# Designing a minibinder against an amino acid transporter

The target is a protein from a Phycisphaerae bacterium, annotated as an amino acid transporter; the sequence used may be just one domain.

Target sequence: MDFSDFQPALFAATVMNAFEPPWCIAGGWAIDLWLGRLTRNHADVEVAIFREDQITLRDFLHDWTFRAIAADGTPRVLRDRQLLMLPVHELQARNRQGREIEFLLNECDTVDWIYRRDARIRWPRDAWTVRGAFGVPVLVPHLVLLYKSKSPRPQDELDFRTAVPELAPELRRWLAEALRLANVHHPWLQQLI

The starting binder, a helical miniprotein of 63 residues: MEELTEEEEEELEELLRELAKLIKSKRFDVDKIDEILDELMKFSSEAEDKIESFFEKVFSKRR

Modelled complex:
Amino acid sequence: MDFSDFQPALFAATVMNAFEPPWCIAGGWAIDLWLGRLTRNHADVEVAIFREDQITLRDFLHDWTFRAIAADGTPRVLRDRQLLMLPVHELQARNRQGREIEFLLNECDTVDWIYRRDARIRWPRDAWTVRGAFGVPVLVPHLVLLYKSKSPRPQDELDFRTAVPELAPELRRWLAEALRLANVHHPWLQQLI
Amino acid sequence: MEELTEEEEEELEELLRELAKLIKSKRFDVDKIDEILDELMKFSSEAEDKIESFFEKVFSKRR
């Protein structure tokens, strides 16, 4: 493991260490932290929190500028205490020096993490993260892959190919069942068994 | 494996000590944390184990 390879993710994790509610690194950085090596170049760091904690987040990072990402992909500056509701689930946060963290608002109830695209797909809330390289909490890889499965870009296909051999068989089966609920013909199903 | 000079070792330990103080501060200074992380990149090849151990301690305290 090389500190310089993971510096962007370590910055985000160091910032978030003092945030009291649950959080984790998500997206492609989560896959590489879980594997303990860089598999590709990554864009901005993604951090997942639960939607219920969005105001706590903005109070925590009160010196940062927040923008919500509308459905058409355009950022909009948030007004004081504006509460974001579905379908909005992305917040961009930028500090004075231009560092950005993309926050992903995840859904849950008292016991489960809930997939925003299909509420039948759930995972225990208290087990939604695992420790990656440097001890960084990351979104469990099968949930990362679930998010990437919707309309996979080339980098999402690479993340799938790289991560699946390392997934426990029970997690591969879980992911296959989740994909079948959304699309019985999902191309990844052939590779999960 | 190349060793750090005594001066480099002292500089590394001072950076990590300063970072630990910032992480625990109620007046959380994110810009200073960013600056220290950039400085730590100078040492990554020679001090990888020490830097890794520091972060594992930091994140294990969250539980």

The site runs along a largely hydrophobic helical stretch of the target, including F3, L10, F11, T14 and V15. Around it lie the target's aromatic F60, W64 and F134, polar N17 and N95, and charged E20, R99 and R131.

All structures and outcomes here are computed by a model, so they are plausible but unmeasured. Each step mutates the best binder so far, called the reference.

## Step 1: L37I and L40F

Should we expect L37I with L40F to leave binding intact, or change it?

Prediction: Change it, for the worse. In the binder's second helix, L37 rests against target F3 and F11, whereas isoleucine meets target Q7 instead. Position 40 keeps touching target F3, but binder M41 loses target F3 and Q7. Poorer hydrophobic packing is a likely cause, though this pair alone cannot assign blame. The starting design remains the reference.

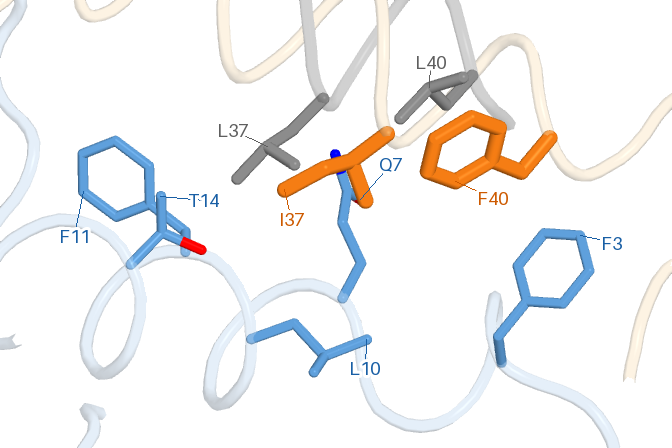
L37I and L40F near target F3, Q7 and F11, with old side chains gray, new ones orange and target residues blue. Here and below, any dashes link polar atoms that lie close in one sampled model; only those that persist from model to model count as bonds in the text.

## Step 2: R62K

R62K: good idea or bad idea for modelled binding?

Prediction: Neither, really; it holds about steady. R62, in the binder's third helix, hydrogen-bonds to the backbone of target F19 and P21 and leans on target W23. Lysine only grazes target N17 and R131, so the arginine's contacts seem dispensable. The reference keeps R62.

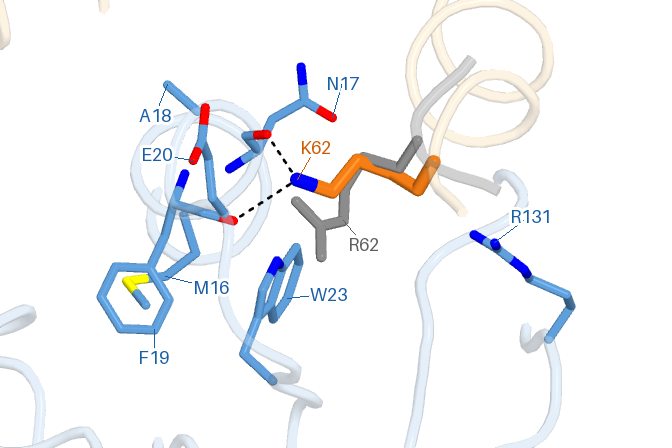
R62K beside target N17, F19, W23 and R131.

## Step 3: E56I

Is the E56I variant expected to be a stronger binder than the reference?

Prediction: No, roughly equivalent. Both side chains lie against target F134 from the third helix. A hydrogen bond forms between the backbones of the two residues, while binder D38 loses its bond to target Q7. These changes may offset each other, and E56 stays.

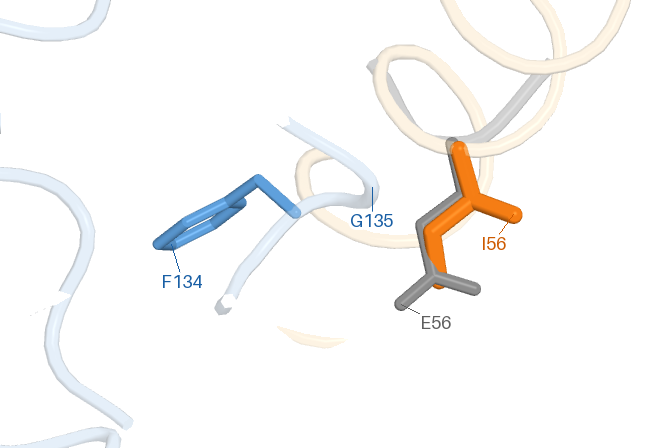
E56I next to target F134 and G135.

## Step 4: I33V

Is the I33V variant predicted to bind more strongly?

Prediction: No, it appears comparable. Valine is one carbon smaller but still reaches target T14 from the second helix, and binder L37 picks up target Q7. Either branched side chain seems adequate. I33 is retained.

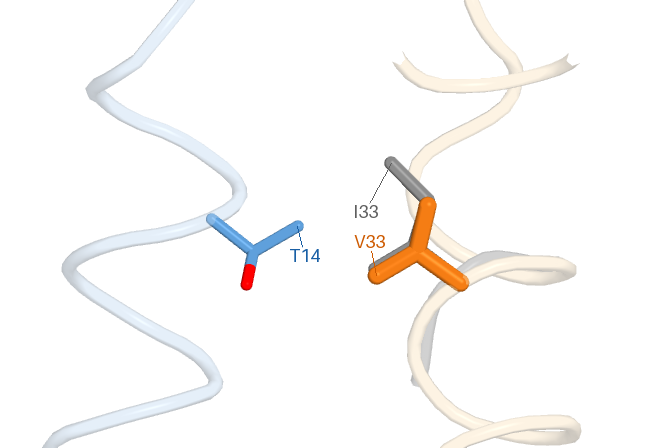
I33V with target T14.

## Step 5: F59R

Should we expect F59R to preserve binding, or alter it?

Prediction: Alter it, for the worse. F59, in the third helix, nestles among target A13, T14, N17, G135 and V136, with its backbone bonded to target R131. Arginine gives up these contacts and brings its positive charge near that same R131. The binder shifts, gaining contacts with target T14, F60 and L61 while shedding others around target F11, V15 and R99. Lost packing and charge repulsion probably both contribute. F59 stays.

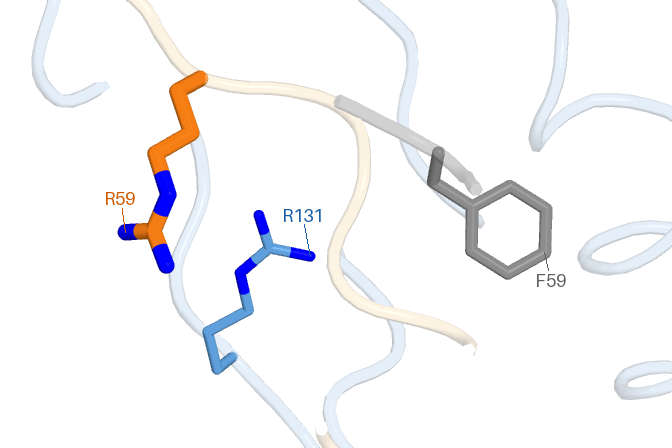
F59R near target R131, with the old binder laid onto the new pose.

## Step 6: I23M

Is I23M a good or a bad idea for binding in the model?

Prediction: A good idea; computed affinity rises. In the first helix, I23 touches only target T14. Methionine also reaches target N17, and its backbone hydrogen-bonds to that residue. Elsewhere, binder K26 gains a salt bridge to target E20, and binder V30 trades target V15 for N95. The longer, flexible side chain may let this region settle more closely. I23M enters the reference.

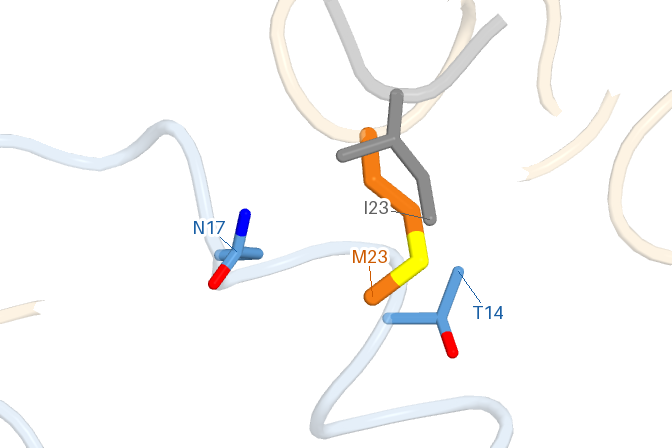
I23M alongside target T14 and N17.

## Step 7: V30F

Does the model make V30F a stronger binder than the reference?

Prediction: No, weaker. Early in the second helix, V30 contacts target F11, W64 and N95. Phenylalanine keeps target W64 but exchanges the others for target V15 and L61, and binder F28 loses its own contact with target V15. The ring may be too bulky to sit where valine does. The mutation is dropped.

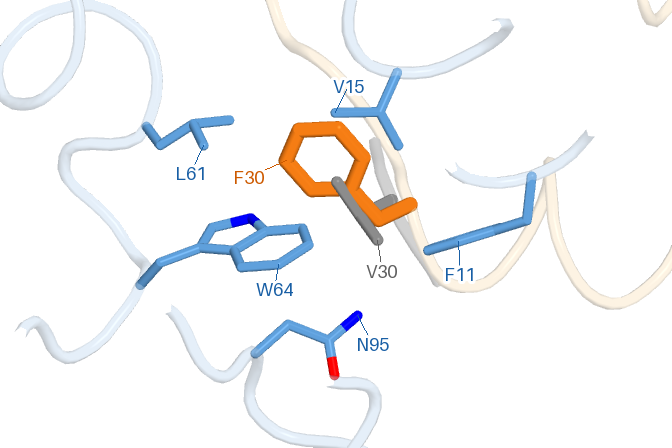
V30F among target F11, V15, L61, W64 and N95.

## Step 8: V30M and D34Y

Is the variant with V30M and D34Y predicted to bind more strongly?

Prediction: No, it appears to bind more weakly. Methionine at 30 touches target V15 and W64 and, like phenylalanine, loses target F11 and N95. One helical turn along, tyrosine at 34 still meets target F11 but replaces the salt bridge to target R99 with packing and a hydrogen bond. Binder K26 also loses its bridge to target E20. Bulk at 30 is a plausible cause, but the mutations are not separated. Neither is kept.

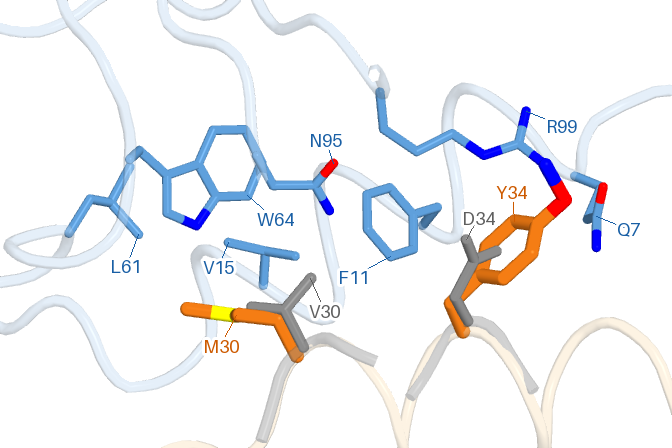
V30M and D34Y with target F11, V15, W64, N95 and R99.

## Step 9: L37V

Should we expect L37V to leave binding as it is, or change it?

Prediction: Change it, greatly for the worse. Like isoleucine earlier, valine loses target F3 and F11 and touches target Q7. Binder V30 also comes away from target F11 and N95. Both replacements branch next to the backbone, which suggests that leucine's more distant branch is what fits against the target's rings. L37 stays.

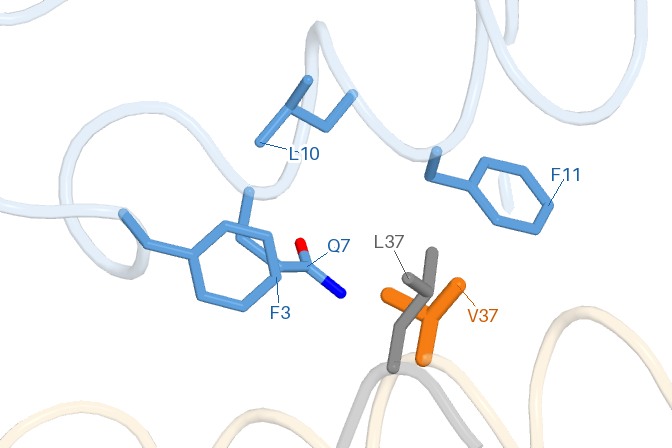
L37V near target F3, Q7, L10 and F11.

## Step 10: V30S and M41A

V30S with M41A: good idea or bad idea for modelled binding?

Prediction: A very good idea; expected affinity rises sharply. Serine keeps valine's contacts with target F11 and W64 and makes a hydrogen bond to target N95. Further along the second helix, alanine retains methionine's contact with target F3 but releases target S4 and Q7. Binder I33 gains target V15.

A small hydroxyl side chain may suit this partly polar spot, and less bulk at 41 may help the helix seat. Neither mutation can be credited alone, and both join the reference.

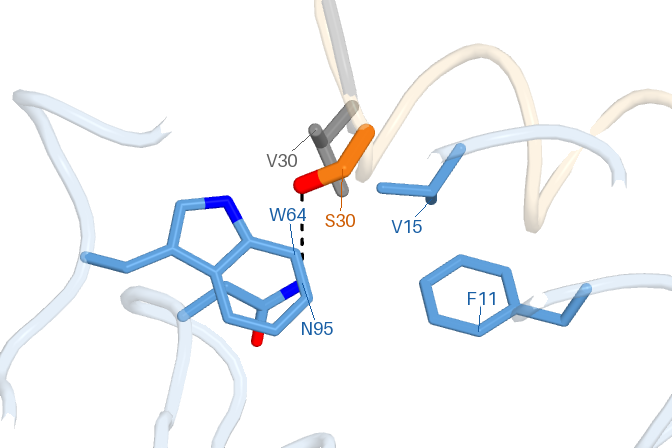
V30S among target F11, V15, W64 and N95.

## Step 11: D31E

Is the D31E variant computed to be a stronger binder than the reference?

Prediction: No, about equal. Either acid, on the second helix, forms a salt bridge with target R96 and touches target Q97. Glutamate adds a hydrogen bond to the latter, perhaps worth little where water competes for it. D31 remains.

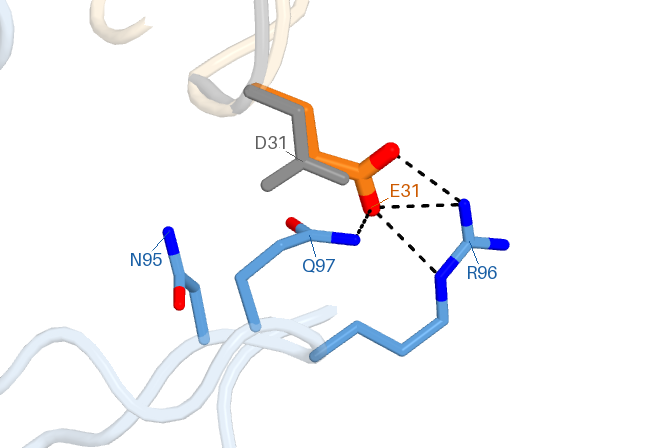
D31E beside target N95, R96 and Q97.

## Step 12: D34E

Is D34E predicted to tighten binding?

Prediction: No, it looks comparable. Glutamate preserves aspartate's contact with target F11 and its salt bridge to target R99, adding some packing against that arginine. The chemistry changes little, and D34 stays.

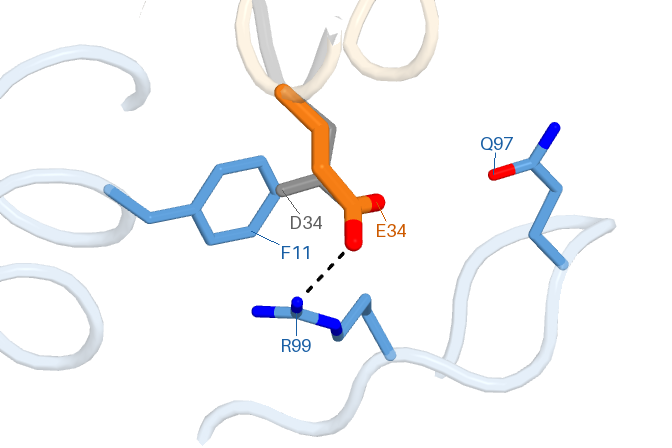
D34E near target F11, Q97 and R99.

## Step 13: D34G

Should we expect D34G to leave binding intact, or change it?

Prediction: Leave it essentially intact. Glycine loses the salt bridge and hardly reaches target F11 or R99. Binder K26 parts from target E20, and binder M23 loses its backbone bond to target N17. New hydrogen bonds may compensate, from binder S30 to target W64 and from binder D31 to target N95 and Q97. Neither lost salt bridge seems essential. The reference is unchanged.

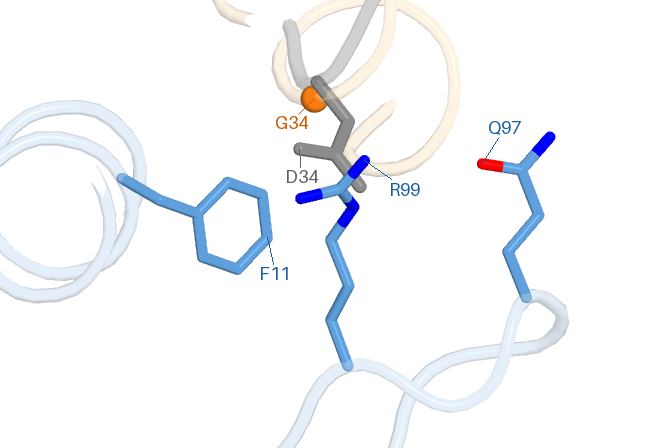
D34G with target F11, Q97 and R99.

## Step 14: S30P

Is S30P a good or a bad idea for predicted binding?

Prediction: A bad idea; modelled binding drops steeply. Proline touches only target W64, giving up serine's contact with target F11 and hydrogen bond to target N95. It has no hydroxyl, and its ring restricts the backbone; either could matter. S30 is kept.

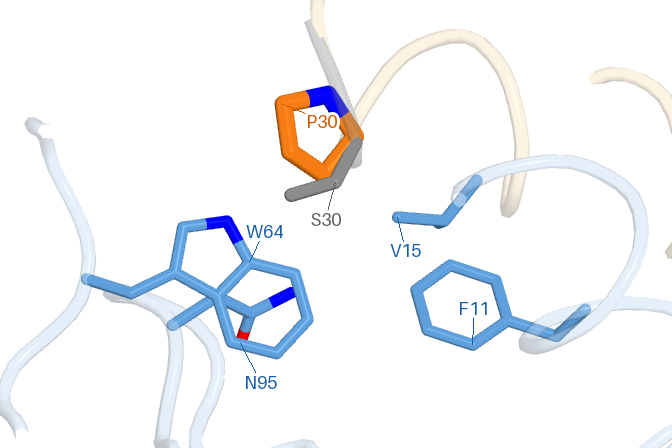
S30P beside target F11, V15, W64 and N95.

## Step 15: F28V

Is the F28V variant expected to be a stronger binder than the reference?

Prediction: Yes, stronger. In the loop between the binder's first two helices, F28 lies on target V15 and F60. Valine holds both and adds target L61. A compact side chain may tuck into this hydrophobic patch more easily than a ring. F28V is carried forward.

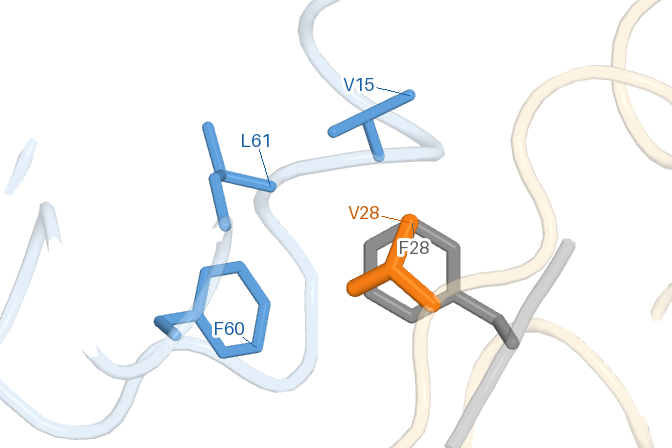
F28V with target V15, F60 and L61.

## Step 16: D31E and D34E

Are D31E and D34E together predicted to strengthen binding?

Prediction: No, it appears much the same. Position 31 keeps touching target Q97 and gains a hydrogen bond to it. Position 34 keeps target F11 and the salt bridge to target R99, with added packing on the arginine. As with each mutation singly, the extra length brings no clear benefit, so both aspartates remain.

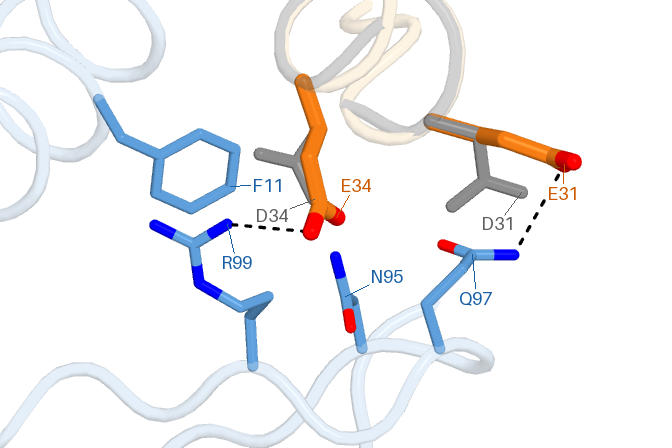
D31E and D34E near target F11, N95, Q97 and R99.

## The resulting design

The best design carries I23M, F28V, V30S and M41A. It is predicted to bind far better than the starting design, and its interface is modelled with confidence.

Final sequence: MEELTEEEEEELEELLRELAKLMKSKRVDSDKIDEILDELAKFSSEAEDKIESFFEKVFSKRR

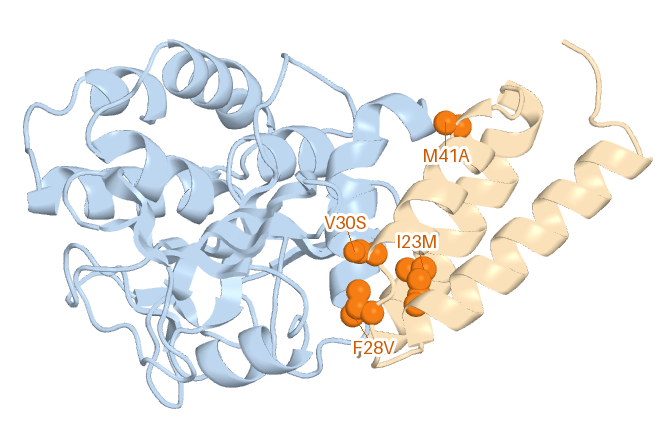
The whole final complex, with the target pale blue, the binder pale orange and the side chains of I23M, F28V, V30S and M41A as orange spheres.

## What this target wants

The predictions favor well-fitted hydrophobic side chains on the binder: leucine at 37 against target F3 and F11, phenylalanine at 59 by target A13 and V136, methionine at 23 across target T14 and N17, and valine at 28 on target V15, F60 and L61. Binder I51 and F55 also cover target F3, though they are never varied.

At binder position 30, they favor a small residue that reaches target F11, W64 and N95; serine does best, introduced together with alanine at 41. Binder positions 31, 33, 34, 56 and 62 tolerate the substitutions tried without clear gain.

The predictions argue against branching next to the backbone at 37, bulk or proline at 30, and a positive charge at 59 beside target R131.